Shaping a minibinder against a heavy metal-responsive transcriptional regulator

The site on this heavy metal-responsive transcriptional regulator from Actinomycetota poses a mixed chemical problem. Tyrosines and aliphatic side chains lie among charged and small polar groups, so a binder must cover nonpolar surface while replacing the hydrogen bonds that polar atoms make with water.

Target sequence: MKIGELADLAGVTTKTVRYYESIGLIADPARTQSGYRDYGVDAVERLRFVRDAQATGLSLAEISSVLELKDTGSTSCSHTAALLERHMADLDEQILRLQQAREDLSALAGRAASLDPSSCTDPNRCQVIASSSA

Starting binder, 65 residues: PSRADIEALAREFYQRIAKPAVEGDMSGDDARRIYRLLKQFARQHGVSVDALNEIFARNYIMTDN

Modelled complex:
Amino acid sequence: MKIGELADLAGVTTKTVRYYESIGLIADPARTQSGYRDYGVDAVERLRFVRDAQATGLSLAEISSVLELKDTGSTSCSHTAALLERHMADLDEQILRLQQAREDLSALAGRAASLDPSSCTDPNRCQVIASSSA
Amino acid sequence: PSRADIEALAREFYQRIAKPAVEGDMSGDDARRIYRLLKQFARQHGVSVDALNEIFARNYIMTDN
């Protein structure tokens, strides 16, 4: 497939695809007889992994280490396992913080539903926000 | 070097070296040249290539502009 289709399927820009190729996160593709880059389905899966891993907080260097271990067929997973365990713990902490924020917003929404609508029509004077603690 | 120092270096690298290609239609050859120059810039300033690349890529490549 062409770079534009790869980028669309992977949910990234063509700029990102070219840069990831240049730093070695994805392999150089085969070329068509016309000389254009021809990407396989495995490139889509690899780019989605890189995008998702970055979204969870892994650095490009950490992602490169994981991919290098996968590419070499190494049976030693201890480095990768420790790295993933650290990031899972970080995600668990973020989940707890987001759950608390959602509960706080739910409480605010409950107060807004109980107030006189005329007191909440002024965007510069909202009693729901003014009554909540910091 | 601090994260703020590396962010300043990434901004300098972008403004002085990478900006025309990144804001244009960055070819594969442009991307390879930029990464080669980024490695040289990091070593010249005594910072980690990986640390500089992380901030540069996050701030200037992976932004949807």

All structures and binding outcomes here are computed, and none has been tested by experiment. At the start, the binder's first helix and the following loop meet target K15 and R18, helix 2 lies against target Y19, S22 and I23, and helix 3 reaches from target Y19 to S59, L60 and A61. Each trial mutates the running best, initially the starting design. Residues belong to the binder unless marked as the target's.

Trial 1. M26Y+S27G changes the loop before helix 2, where M26 rests against target K15 and makes a backbone hydrogen bond to target R18, which S27 grazes. Predicted binding is far worse than that of the running best. Y26 keeps those contacts and reaches target Y19, but the salt bridge from D25 to target R18 disappears, as do A31's contacts with target Y19 and S22. The larger ring or the flexible glycine may unsettle the loop.

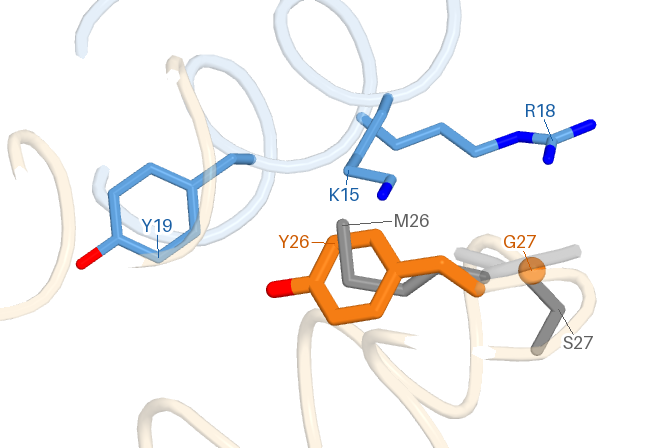
M26Y+S27G beside target K15, R18 and Y19, with old side chains gray, new ones orange and target residues blue. Only one of the repeated predictions is pictured each time, with dashes for its possible hydrogen bonds; the text counts only contacts that most of the models share.

Trial 2. R32M+Y35I+N53Q spans two helices. In helix 2, R32 forms a salt bridge with target E21 and Y35 covers target Y19 and I23; in helix 3, N53 hydrogen-bonds to target Y19. The combination badly hurts computed binding. No reliable pose emerges, so the blame cannot be divided.

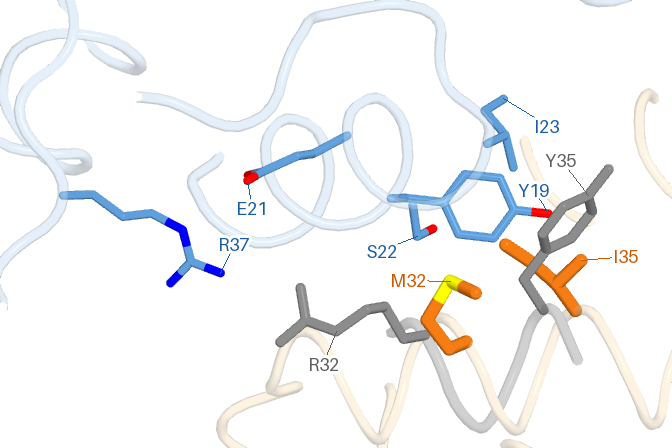
R32M+Y35I with target Y19, E21, S22, I23 and R37.

Trial 3. M26D+L38W replaces the loop methionine lying against target K15 and a helix 2 leucine that brushes target Y19. Predicted affinity is severely compromised, and the binder's placement becomes uncertain. Lost nonpolar contact or crowding by tryptophan could be responsible.

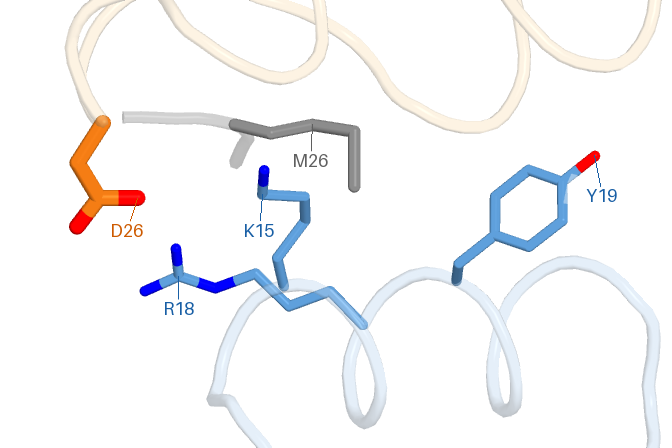
M26D, overlaid on the earlier pose, near target K15, R18 and Y19.

Trial 4. V22L+R32E enlarges a helix 1 valine that touches target K15 and reverses the charge paired with target E21. Binding is expected to deteriorate sharply. There is no dependable complex to inspect, though repulsion between E32 and target E21 is plausible.

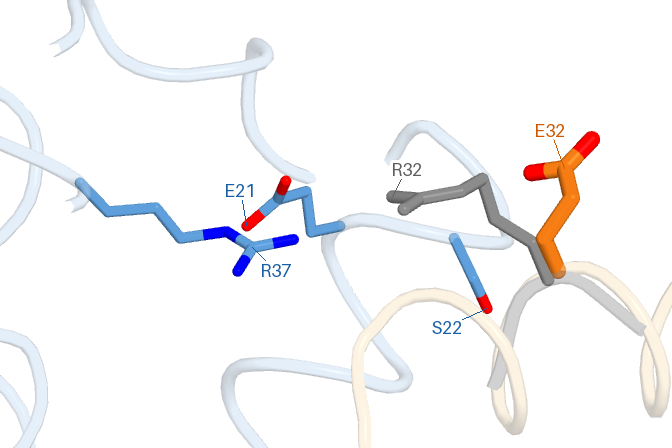
R32E, overlaid on the earlier pose, near target E21, S22 and R37.

Trial 5. D25E+E54R+F56L alters the loop's salt bridge partner for target R18 and two helix 3 residues. E54 sits against target S59 and hydrogen-bonds to the backbone of target L60, while F56 leans on target Y19. The predicted effect is a large impairment, with no settled pose. Arginine cannot accept a hydrogen bond from a backbone NH, which may contribute.

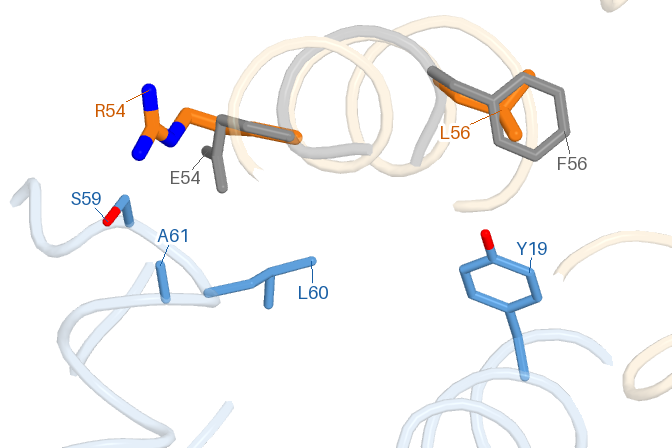
E54R+F56L, overlaid on the earlier pose, with target Y19, S59, L60 and A61.

Trial 6. R32N+Y35H shortens the helix 2 side chains facing target E21 and S22 and target Y19 and I23, respectively. The pair is predicted to make the binder far less potent. Its position is unresolved; perhaps the smaller polar groups cover this patch poorly.

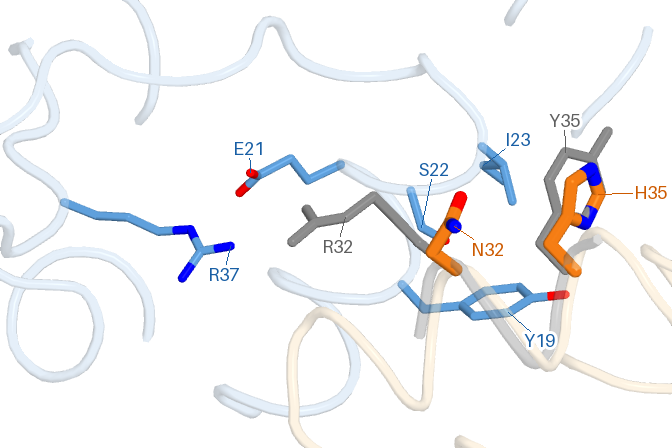
R32N+Y35H, overlaid on the earlier pose, with target Y19, E21, S22 and I23.

Trial 7. A31S+E54Q adds a hydroxyl to a helix 2 alanine tucked against target R18, Y19 and S22, and neutralizes the acid beside target L60. Modelled binding is worse than that of the running best. The new glutamine retains the glutamate's contacts, whereas S31 keeps only target Y19. Serine may fit poorly, although a weaker, uncharged hydrogen bond at position 54 could also matter.

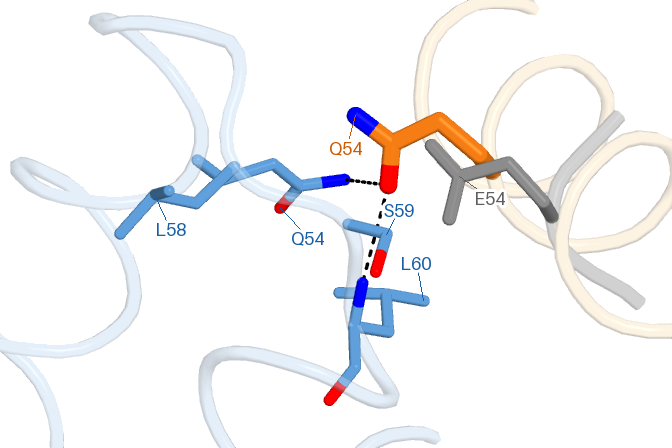
Binder E54Q with target Q54, L58, S59 and L60.

Trial 8. S27V+R32F+D50E changes the loop serine near target R18, the arginine paired with target E21, and a helix 3 aspartate touching target A61. Together they neither help nor hurt predicted binding appreciably, and are not kept. F32 lies against target E21 and S22, and E50 still meets target A61. The salt bridge at position 32 therefore seems dispensable, at least in this combination.

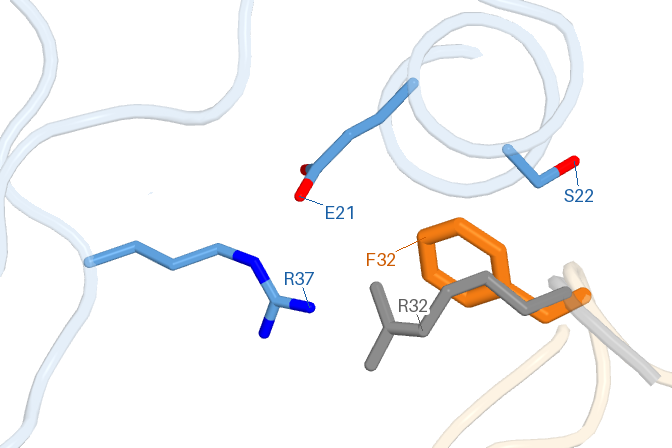
R32F with target E21, S22 and R37.

Trial 9. Q15E+L37D places acids in helices 1 and 2, at positions without lasting target contact. Predicted affinity is essentially unaltered, and the running best stays. Neither new residue engages the target, suggesting that negative charge away from the interface accomplishes little.

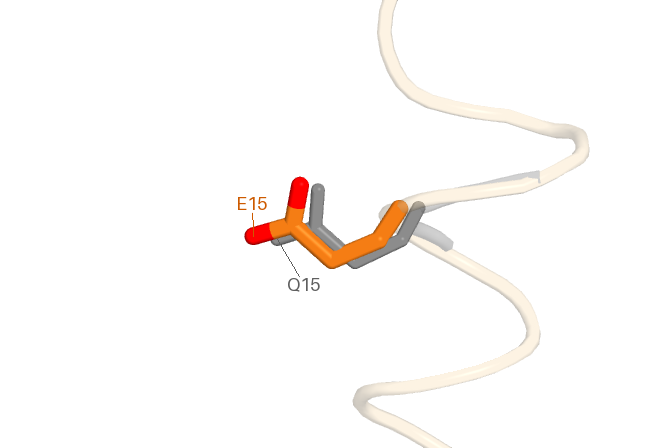
Q15E, with no target residue close enough to draw.

Trial 10. N53R+E54R+Y60R puts arginines along helix 3, replacing the hydrogen-bond partners of target Y19 and L60 and a tyrosine that skims target K15. Computed binding deteriorates greatly, and no clear docking arrangement remains. The added positive charge may be unwelcome near the target's own basic residues.

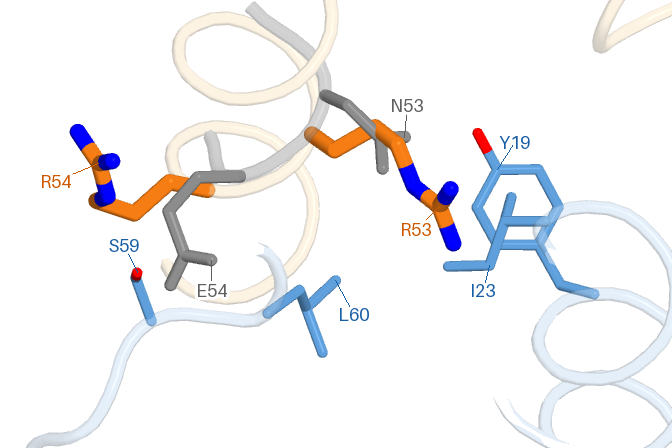
N53R+E54R, overlaid on the earlier pose, with target Y19, I23, S59 and L60.

Trial 11. M26E+Y35T+E54Q alters the loop contact with target K15, the helix 2 ring over target Y19 and I23, and the acid at target L60. The prediction is a severe impairment, without a trustworthy pose. Since glutamine preserves position 54's contacts in trial 7, losing two large packing side chains is a reasonable suspect.

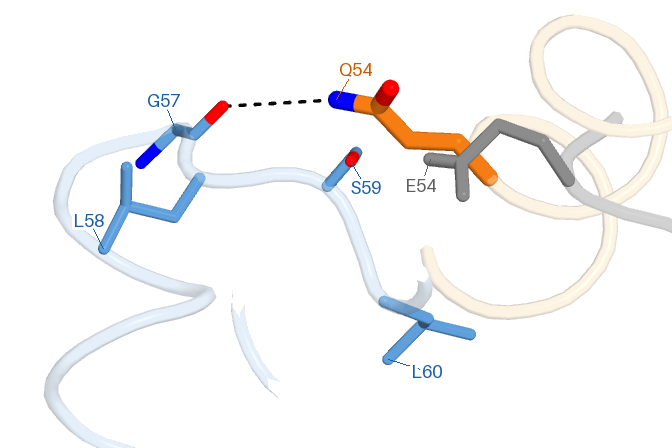
E54Q with target G57, L58, S59 and L60.

Trial 12. L38K+E54D+M62R changes the leucine near target Y19, shortens the acid at target L60, and replaces a methionine in the C-terminal loop that touches target Y20 and Q54. The binder is expected to be much less potent and cannot be placed reliably. Either new positive charge, or the shorter acid, might be at fault.

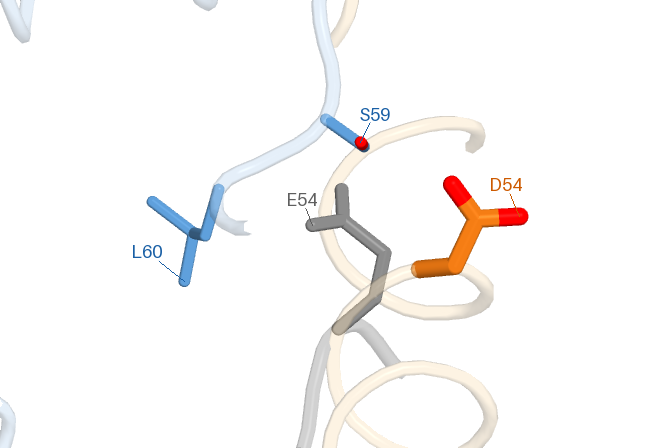
E54D, overlaid on the earlier pose, with target S59 and L60.

Trial 13. A31N+E54I enlarges the alanine against target R18 and Y19 and makes the partner of target L60 nonpolar. Predicted binding falls far below that of the running best, with no convincing pose. Asparagine may be too large for its space, and isoleucine's side chain cannot hydrogen-bond.

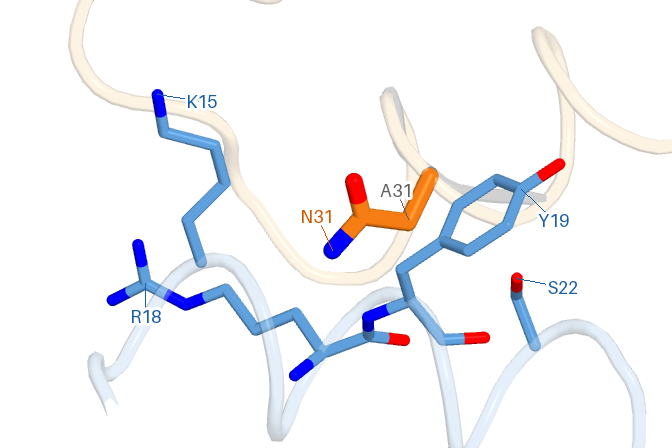
A31N, overlaid on the earlier pose, with target K15, R18, Y19 and S22.

Trial 14. N53F+Y60E replaces the helix 3 amide bonded to target Y19 and the ring at the edge of target K15. This greatly hurts modelled binding and leaves the docking uncertain. Phenylalanine adds bulk while removing a hydrogen-bonding group, a possible but unisolated cause.

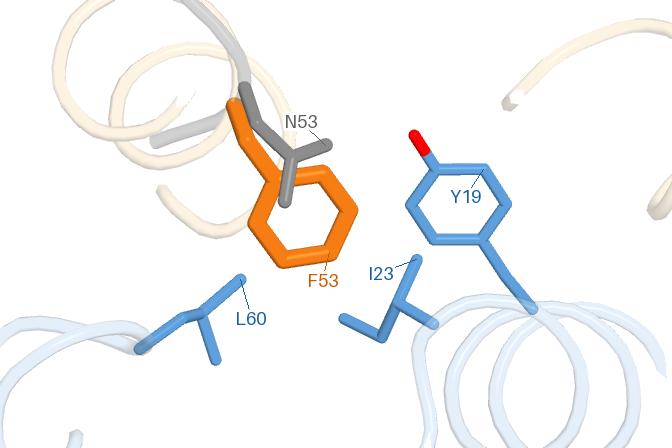
N53F, overlaid on the earlier pose, with target Y19, I23 and L60.

Trial 15. G28D+E54V changes a helix 2 glycine lightly touching target R18 and R37, along with the acid at target L60. Computed affinity is heavily compromised. D28 forms salt bridges with target R18, R31 and R37, but D25 loses its own to target R18, and V54 lacks the bond to target L60. New ion pairs apparently need not repay the loss of existing contacts.

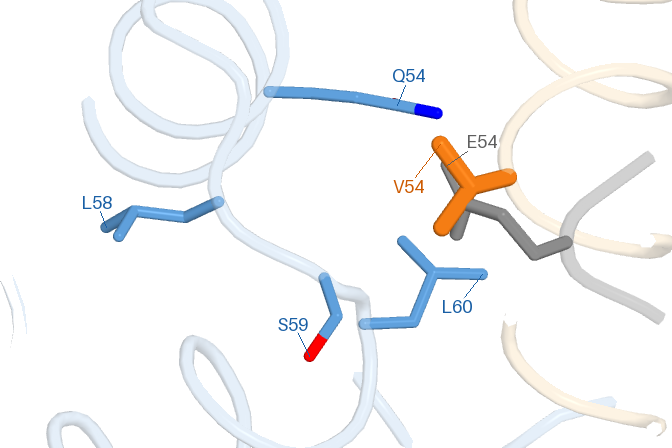
Binder E54V with target Q54, L58, S59 and L60.

Trial 16. E54D+M62E shortens the acid at target S59 and L60 and replaces the methionine against target Y20 and Q54. Binding is predicted to improve, and both mutations enter the running best. D54 keeps the earlier contacts, E62 hydrogen-bonds to target Y20 and Q54, and R58 bonds to the backbone of target L58, although Y35 leaves target Y19. Glutamate probably satisfies polar groups that methionine only covers, but neither mutation is tested alone.

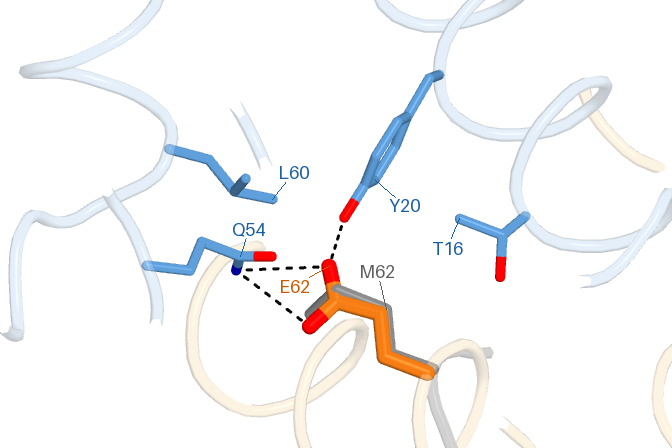
M62E with target T16, Y20, Q54 and L60.

Trial 17. S27D+I61M changes the loop serine near target R18 and a helix 3 isoleucine resting on target K15 and Y19. The modelled result is a large impairment. M61 keeps that packing and adds a backbone hydrogen bond to target T16, but D25 again loses its salt bridge to target R18. A second acid so close by may disturb the loop.

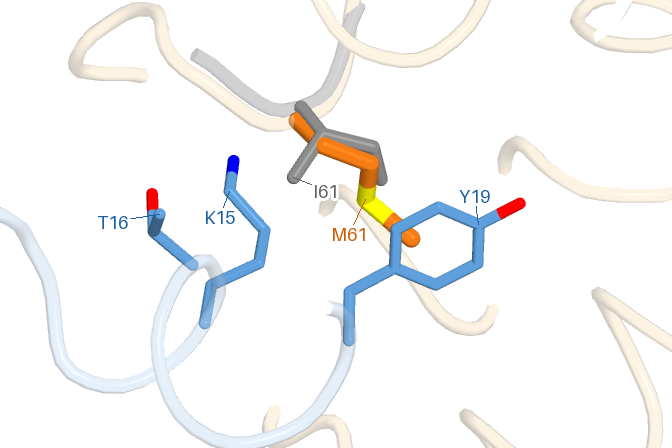
I61M with target K15, T16 and Y19.

Trial 18. V22D+Y35F+D54R charges the valine at target K15, removes the hydroxyl from the ring on target I23, and reverses the charge at target L60. The binder is predicted to be far less potent, with no well-defined pose. As in trials 5 and 10, arginine removes an acceptor at position 54, though the other mutations may share the blame.

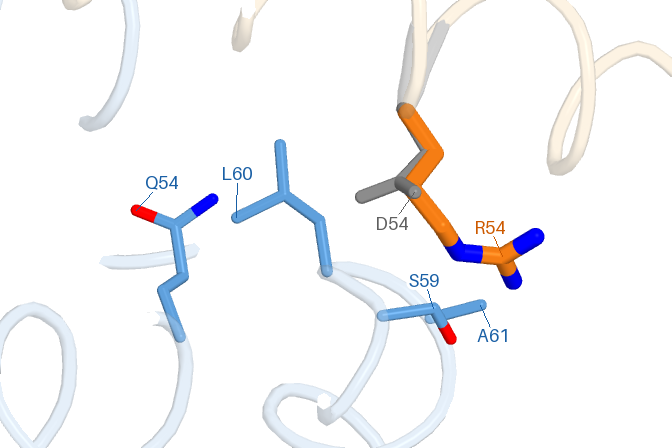
Binder D54R, overlaid on the earlier pose, with target Q54, S59, L60 and A61.

Trial 19. Y35W+T63D+N65D enlarges the ring on target I23 and adds acids to the C-terminal loop, where T63 has no stable partner and N65 just reaches target T13. Predicted binding is better than that of the running best, and all three are kept. W35 stays on target I23, D63 forms a salt bridge with target K15, and D65 touches target V12 and hydrogen-bonds to target T13 and T16. The acids plausibly anchor the tail, though tryptophan's share cannot be separated.

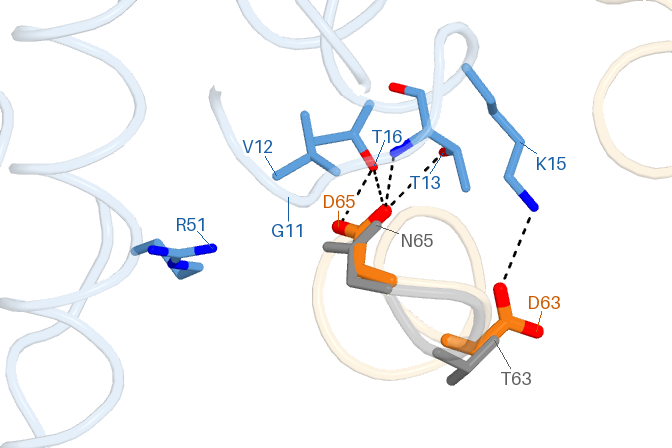
T63D+N65D with target V12, T13, K15 and T16.

The best design overall carries Y35W+E54D+M62E+T63D+N65D and is predicted to bind far better than the start, with a confidently modelled interface.

Final sequence: PSRADIEALAREFYQRIAKPAVEGDMSGDDARRIWRLLKQFARQHGVSVDALNDIFARNYIEDDD

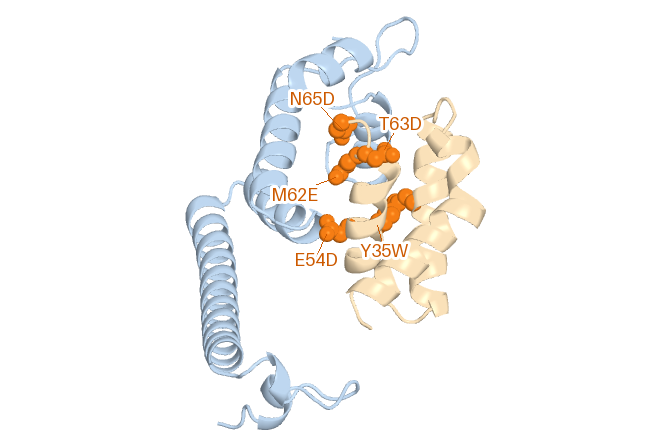
The final complex, with the target pale blue, the binder pale orange and side chains that differ from the start as orange spheres.

The predictions favor a nonpolar center bordered by well-placed acids. V22, M26, A31, F56 and I61 cover target K15, R18 and Y19, a large aromatic at position 35 meets target I23, and the small amide of N53 hydrogen-bonds to target Y19. Around them, D25 pairs with target R18, an acid at position 54 bonds to the backbone of target L60, and E62 engages target Y20 and Q54. In the tail, D63 and D64 pair with target K15, while D65 bonds to target T13 and T16.

The predictions disfavor variants that enlarge A31 or N53, replace M26, put smaller residues at position 35, or put arginine or a branched nonpolar residue at position 54. Every variant seen to lose the D25 salt bridge fares much worse, even when it gains other contacts. Because all mutations are made in groups, these preferences remain inferences, but together they favor preserving the central packing and adding acids where the target offers a specific partner.